# Designing a minibinder against a Burkholderiales thioesterase

The target is a thioesterase from Burkholderiales, possibly a single domain of it.

Target sequence: MPKIIKDCWNSVHAFDCQYGAHIYDGNIASIYVNNWLAVAEELAPLFLKHNDRGFVGHCLLVFSGVRLFELEISQYTEENNKIIWTDPIIVAHQNSAVTEGIQSFVAGGSLHGFKSSVSISVEARAFELHILAANETAAGS

Starting minibinder: MRTIEEVIELIKKIVERFEEKSEEEVSKKNKSKGRPYGVDIVPENGELILKIYDAKGKLVKEIKLEELSNWSEEEIENFLAI

A model of the two together, with the target as the first chain:
Amino acid sequence: MPKIIKDCWNSVHAFDCQYGAHIYDGNIASIYVNNWLAVAEELAPLFLKHNDRGFVGHCLLVFSGVRLFELEISQYTEENNKIIWTDPIIVAHQNSAVTEGIQSFVAGGSLHGFKSSVSISVEARAFELHILAANETAAGS
Amino acid sequence: MRTIEEVIELIKKIVERFEEKSEEEVSKKNKSKGRPYGVDIVPENGELILKIYDAKGKLVKEIKLEELSNWSEEEIENFLAI
């Protein structure tokens, strides 16, 4: 069962993570984090997935009461020792009916398995961290 | 057969399995079908539309969500794969 940590954005540093798929259902947006998430020291023991640099993964960044969920995605290739970027593509979802209690969240990194850059901008009422394969001994919940 | 809420929850579970499989694929280098990078359920003209995006952010498939109510899990998974 996933371990859910509420209201912990100040304990999460998602500046250069490897991301997977996002899901948006009109109110809740989530994005999978494969690896390279930095978390506060008290959260790290809750994860089973750690890399040898002390970063964590296999979790979801989950936003509820979403007014804006926006991804800007660029991919690149390497040709003759040069990096060639694609034009960015923006995937954006808005729900203008959500007007109160809005917070702003910014994250970034790359798509897991792709030479890419992704920027994530979210306006939402709340954030949760869902640890999908939690260390149950440490979770103490 | 399934309610709309049940279909949405099943889609979320299937997408999570795709992410789990992608970790296994890196270690085993086996490839069968591409996985989605975006799955949106949005209202259009009074209906919920399921939209599937690839890793470039391009919309590659869409369907009325209610059509999936009578589909098997395998049929839904095959639609989600790109």
């Amino acid at each position: 069962m996933p371990k859910i940590i509420k209201d912990c954005w100040n304990s999460v540093h998602a500046f250069d993570c490897q991301y997977g798929a996002h899901i948006y259902d009109g109110n809740i947006a989530s994005i999978y984090v494969n690896n390279w998430l930095a978390v506060a020291e008290e959260l790290a023991p809750l994860f089973l997935k750690h890399n040898d640099r002390g970063f964590v993964g296999h979790c979801l960044l989950v936003f509820s009461g979403v007014r804006l969920f926006e991804l800007e995605i660029s991919q690149y290739t390497e040709e003759n020792n040069k990096i060639i970027w694609t034009d960015p593509i923006i995937v954006a979802h808005q729900n203008s009916a959500v007007t109160e209690g809005i917070q702003s969240f910014v994250a970034g990194g790359s798509l897991h398995g792709f030479k890419s850059s992704v920027s994530i901008s979210v306006e939402a009422r709340a954030f949760e961290l869902h640890i999908l394969a939690a260390n149950e001994t440490a979770a103490g919940s | 057969m399934r309610t709309i809420e049940e279909v949405i929850e099943l889609i979320k579970k299937i997408v999570e399995r795709f992410e789990e499989k992608s970790e296994e694929e890196v270690s085993k280098k086996n490839k069968s079908k591409g996985r989605p990078y975006g799955v949106d359920i949005v209202p259009e003209n009074g209906e919920l539309i399921l939209k599937i995006y690839d890793a470039k952010g391009k919309l590659v498939k869409e369907i009325k969500l209610e059509e999936l109510s009578n589909w098997s899990e395998e049929e839904i998974e095959n639609f989600l794969a790109i």

All structures and binding effects described here are predicted by computation, and none has been measured.

## 1. Y37L

Y37L is predicted to destabilize the complex severely. Tyr37, on the binder's first strand, hydrogen-bonds through its backbone to the target's His22 and rests against the target's Phe114. With leucine, no reliable binding arrangement emerges. Leucine keeps the same backbone groups, so the missing aromatic ring is the likelier cause.

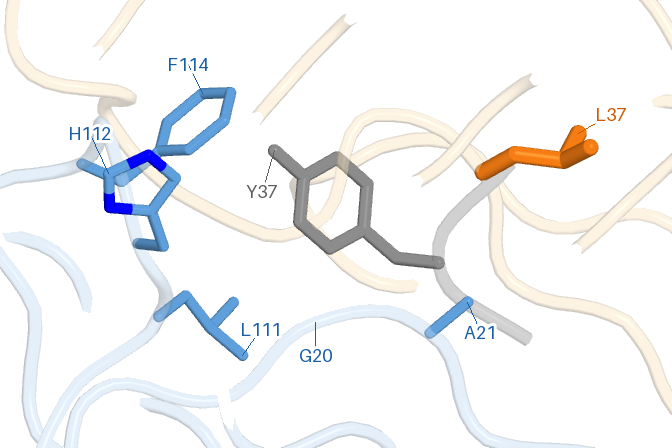
Y37L overlaid on the earlier pose near target Leu111, His112 and Phe114, with the old side chain gray, the new one orange and target residues blue. Here and below, any dashes link polar atoms that lie close in one sampled model; the description keeps to bonds found in a majority of the models.

## 2. R35K

The prediction for R35K is highly damaging. The binder's loop residue Arg35 hydrogen-bonds to the backbone of the target's His112, while the lysine version cannot be placed with confidence. The charge is unchanged, which suggests that arginine's reach or its broad guanidinium group matters.

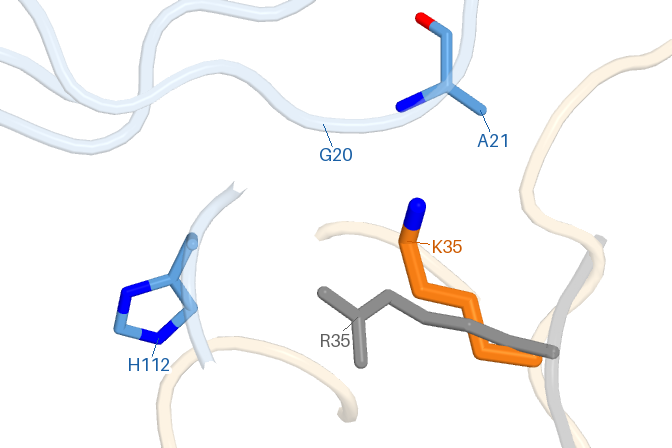
R35K overlaid on the earlier pose, with target Gly20, Ala21 and His112.

## 3. K12V

K12V is predicted to be very damaging. From the binder's first helix, Lys12 lies against the target's Ile23 and forms a salt bridge with its Asp25. Short, uncharged valine leaves the pose uncertain, probably because it cannot serve both the greasy and the acidic neighbor.

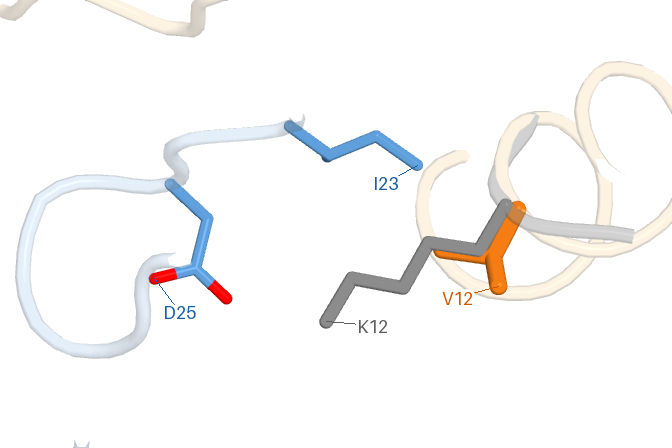
K12V overlaid on the earlier pose, with target Ile23 and Asp25.

## 4. V15L

V15L is predicted to be tolerated. At this position in the binder's first helix, leucine meets the target's Ile23 just as valine does. The salt bridge from binder Lys12 to target Asp25 disappears without a net penalty. The starting design remains the current lead.

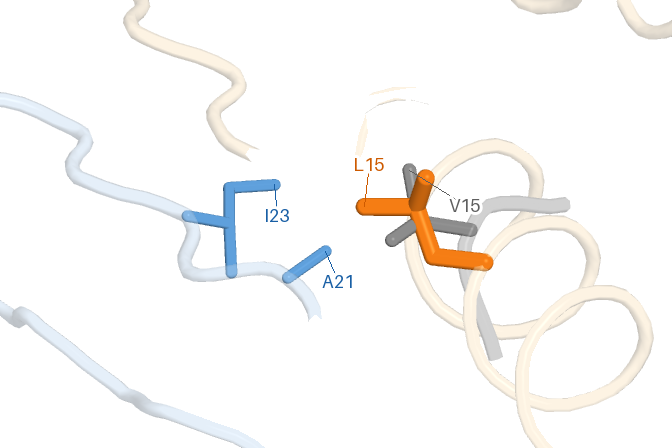
V15L beside target Ala21 and Ile23.

## 5. G57N

G57N is predicted to stabilize the complex and becomes the current lead. The binder's loop residue Gly57 only grazes the target's Ile73, Ile89 and Val91, whereas asparagine settles against Val91. Filling this space plausibly outweighs the hydrogen bond lost between binder Asp40 and target His22.

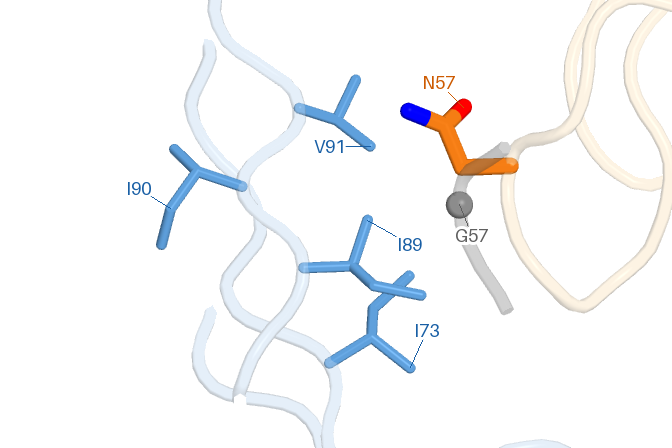
G57N among target Ile73, Ile89, Ile90 and Val91.

## 6. I8F

Predicted stability is about the same with I8F. Ile8, in the binder's first helix, has no lasting target contact, while phenylalanine reaches the target's Asp25. Binder Ile41 loses its contact with that aspartate, and binder Arg35 recovers its hydrogen bond to target His112. The changes may cancel, and the swap is not kept.

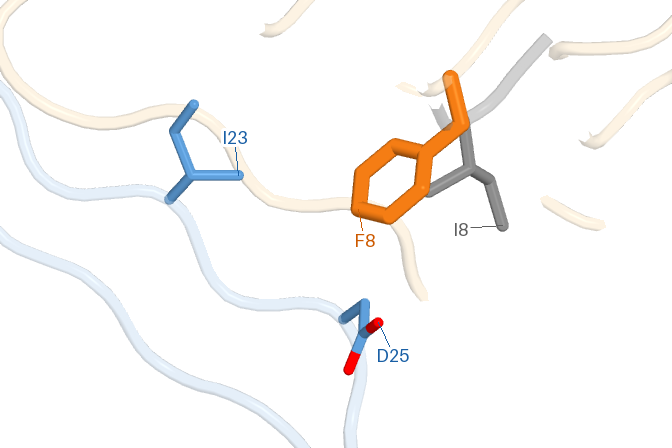
I8F near target Ile23 and Asp25.

## 7. V39I

V39I is predicted to be neutral and is not carried forward. Both residues pair the binder's first strand with the backbone of the target's His22 and Tyr24, and both touch its Ile23. Either branched side chain suits a strand, and the extra carbon finds no new partner.

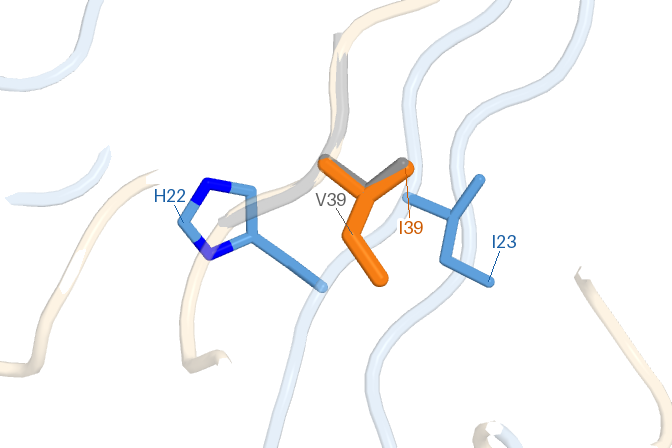
V39I beside target His22 and Ile23.

## 8. N57D

The complex is predicted to tolerate N57D. Aspartate preserves the binder loop's contact with the target's Val91 and adds one with its Ile89. A charge beside these nonpolar residues may offset the added contact. The current lead keeps asparagine.

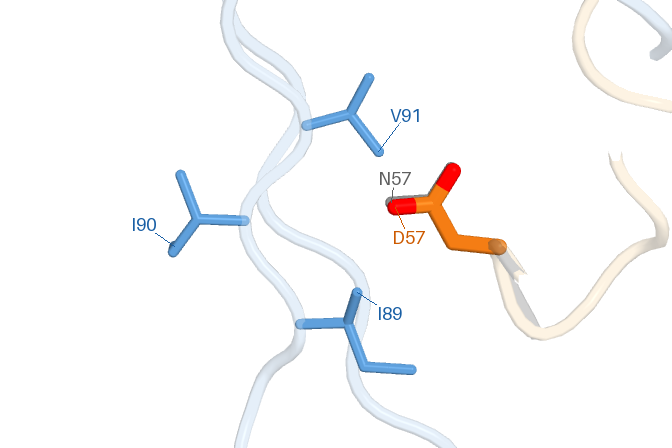
N57D beside target Ile89, Ile90 and Val91.

## 9. V26S

V26S makes little predicted difference. The binder's loop residue Val26 leans on the target's His112, while serine has no persistent partner. That contact appears dispensable, but removing it gains nothing, so valine stays.

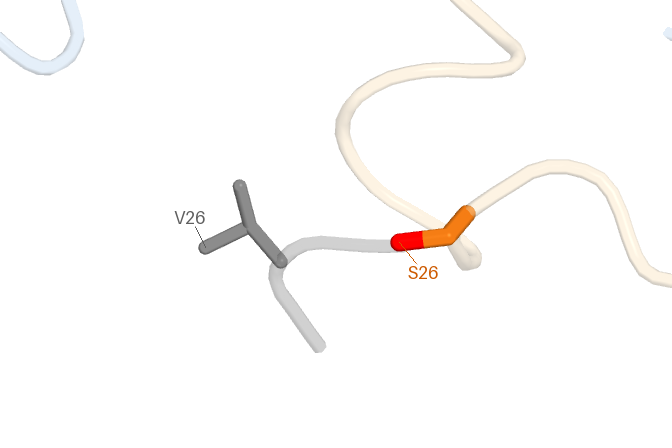
V26S, with the old binder overlaid on the new pose and no target residue close enough to draw.

## 10. D40S

D40S is predicted to be advantageous and joins G57N in the current lead. Asp40, on the binder's first strand, hydrogen-bonds to the target's His93; serine instead nestles against His93 and Tyr24.

Binder Lys12 gains contact with target Asp25, binder Tyr53 meets target Val91, and the backbone of binder Ala55 hydrogen-bonds to target Gln75. Binder Val39 loses touch with target Ile23. A smaller, uncharged side chain may let the surfaces seat more closely.

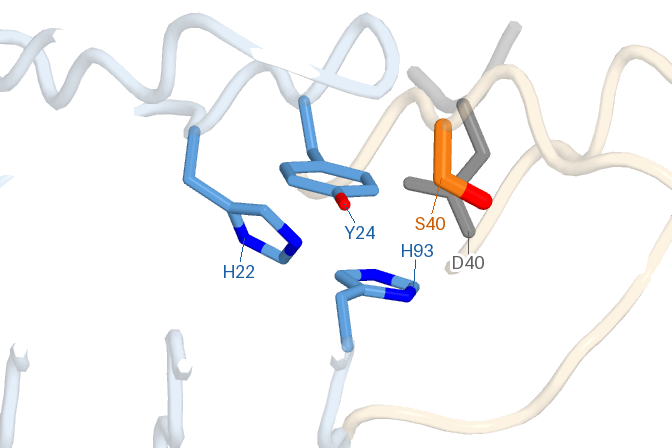
D40S among target His22, Tyr24 and His93.

## 11. E19K

E19K is predicted to destabilize the complex sharply. Glu19, in the binder's first helix, contacts the target's Gly20 and Tyr32 and hydrogen-bonds to its Ala21 backbone. Lysine yields no dependable pose. A carboxylate can accept a bond from a backbone NH and lysine's ammonium group cannot, which may explain the loss.

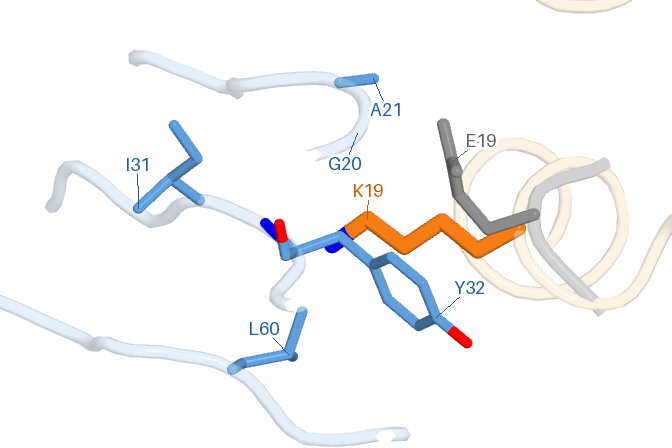
E19K overlaid on the earlier pose, with target Gly20, Ala21, Ile31, Tyr32 and Leu60.

## 12. N57G

Reverting with N57G is predicted to be tolerated. In the current lead, binder Asn57 hydrogen-bonds to the backbone of the target's Leu71 and Ile89 and contacts its Ile73, Ile89 and Val91. Glycine merely skims those side chains, and other contacts fade, including that of binder Ser40 with target His93.

Binder Tyr37, however, gains contacts with target Gly20 and His112, and binder Tyr53 reaches target His93, perhaps compensating. Asparagine stays, though it seems less important once Ser40 is present.

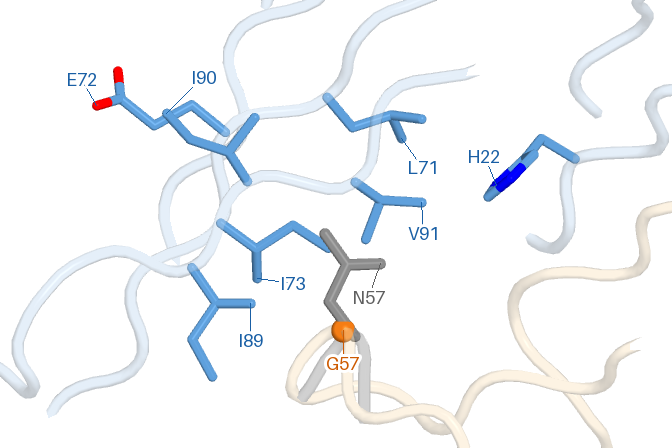
N57G near target Leu71, Ile73, Ile89 and Val91.

## 13. K56H

K56H is predicted to leave stability essentially unchanged. The binder's loop residue Lys56 lies along the target's Gln75, and histidine adds a hydrogen bond to that contact. The bond may simply replace one with water. Lysine is retained.

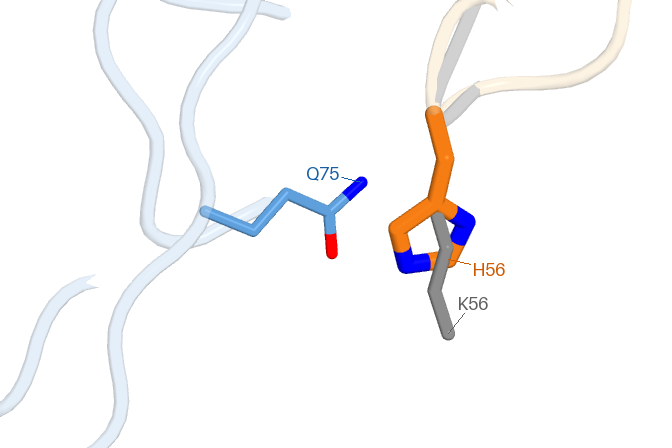
K56H beside target Gln75.

## 14. Y53D

A large destabilization is predicted for Y53D. Tyr53, on the binder's second strand, covers the target's Val91, while aspartate makes no sustained contact. Binder Ser40 also loses target Tyr24 and His93, and binder Lys12 sits less closely against target Asp25. New contacts with the target's Leu60 and Ile23 do not compensate. The ring probably supports the fit of the neighboring strand too.

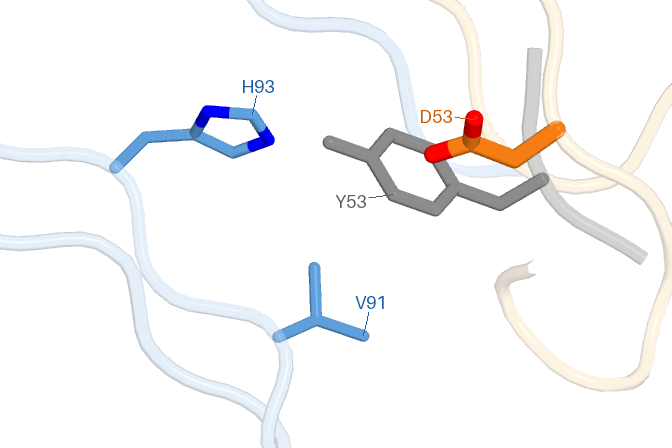
Y53D near target Val91 and His93.

## 15. S40Q

S40Q is predicted to be strongly damaging. Glutamine on the binder's first strand keeps serine's contact with the target's His93 but loses its Tyr24. Binder Val42 also parts from that tyrosine, and binder Tyr53 from target Val91, although hydrogen bonds appear with target Asn34 and His112. With serine outperforming both aspartate and glutamine, space here seems limited.

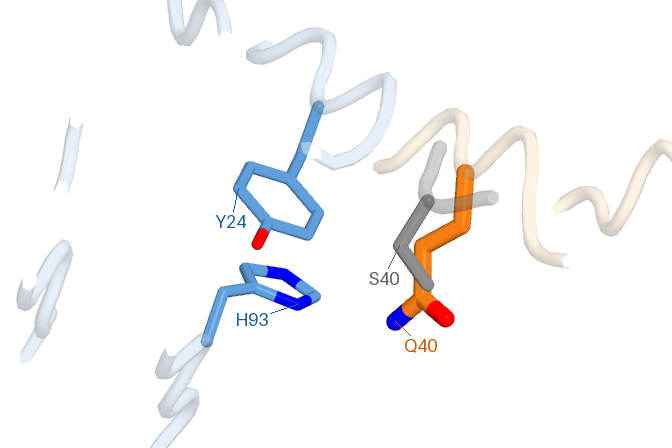
S40Q beside target Tyr24 and His93.

## 16. G38D

G38D is predicted to destabilize the complex considerably. At this position in the binder's first strand, glycine and aspartate each only brush the target's His22, so the direct contacts explain little. The binder shifts, however, separating its Ser40 from target His93 and its Val42 from target Tyr24. The paired strands may have no room for a charged side chain here.

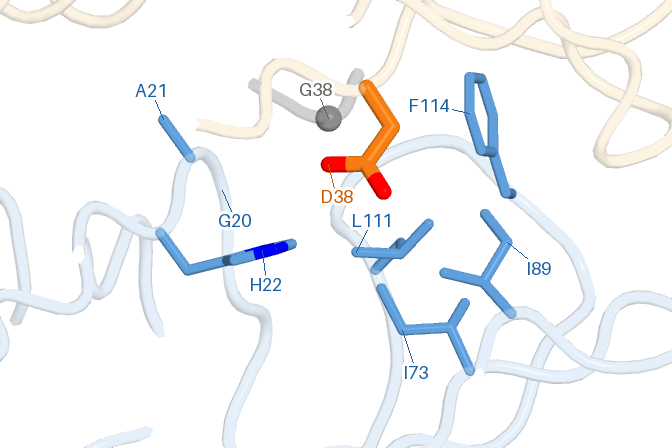
G38D, with the old binder overlaid on the new pose, near target His22, Ile73, Leu111 and Phe114.

## 17. K12L

Heavy damage is predicted for K12L. Leucine in the binder's first helix keeps the target's Ile23 and reaches its Leu60, but gives up the salt bridge to its Asp25. The binder moves, losing contacts with target His58, His93 and Gln75. As with valine, nonpolar contact seems no substitute for lysine's length and charge, although design 4 shows that the salt bridge alone is not the whole explanation.

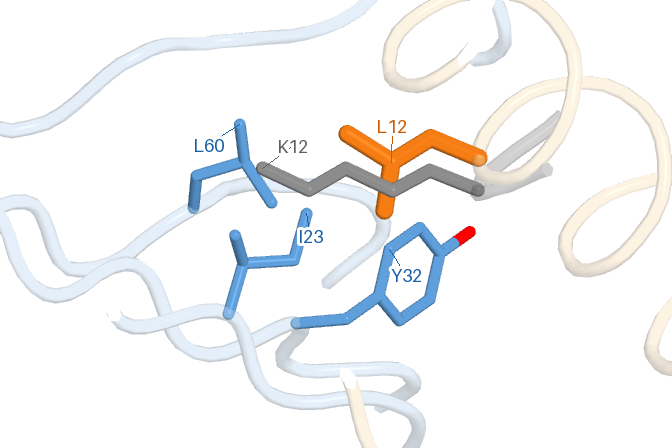
K12L, with the old binder overlaid on the new pose, near target Ile23, Tyr32 and Leu60.

## 18. I8V

I8V is predicted to be tolerated, without benefit, and is not kept. Isoleucine and valine at this spot in the binder's first helix both come only just within reach of the target's Asp25. Together with the phenylalanine result, this suggests a peripheral position.

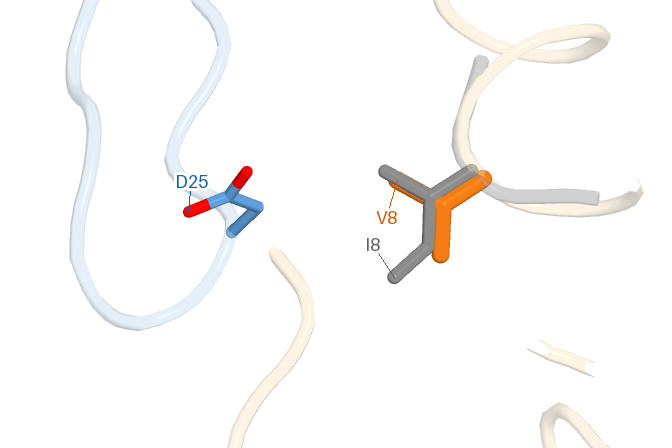
I8V near target Asp25.

## What the target wants from a binder

The best design is design 10, which carries D40S/G57N. Its complex is predicted to be far more stable than the starting one, with a confidently modelled interface.

Final sequence: MRTIEEVIELIKKIVERFEEKSEEEVSKKNKSKGRPYGVSIVPENGELILKIYDAKNKLVKEIKLEELSNWSEEEIENFLAI

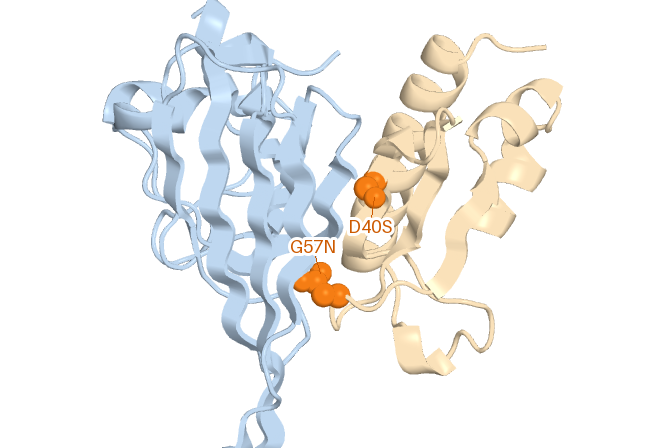
The final complex, with the target pale blue, the binder pale orange and the changed side chains as orange spheres.

The predictions favor a binder strand, residues 37 to 41, that pairs with the target's backbone at His22 and Tyr24. Along it, they favor aromatic Tyr37 against target Leu111 and Phe114, glycine at 38, valine or isoleucine at 39, and small, neutral Ser40 beside target Tyr24 and His93. On the next binder strand, Tyr53 supplies a ring to cover target Val91.

In the binder's first helix, the preferred residues are a long, positive Lys12 spanning target Ile23 and Asp25, a nonpolar residue at 15, and acidic Glu19 at the target's Ala21 backbone. In the binder's loops, arginine is favored over lysine at 35, though its bond to target His112 comes and goes. Asn57 fits near target Ile89 and Val91, but its advantage depends on the rest of the design. Binder positions 8, 26 and 56 accept the alternatives tried.

The predictions argue against removing the binder's rings at 37 or 53, putting valine or leucine at 12, reversing the charge at 19, or crowding the paired strand with aspartate at 38 or glutamine at 40. An extra contact or hydrogen bond is no guarantee of a predicted gain, particularly when the strand pairing's surrounding contacts are disturbed.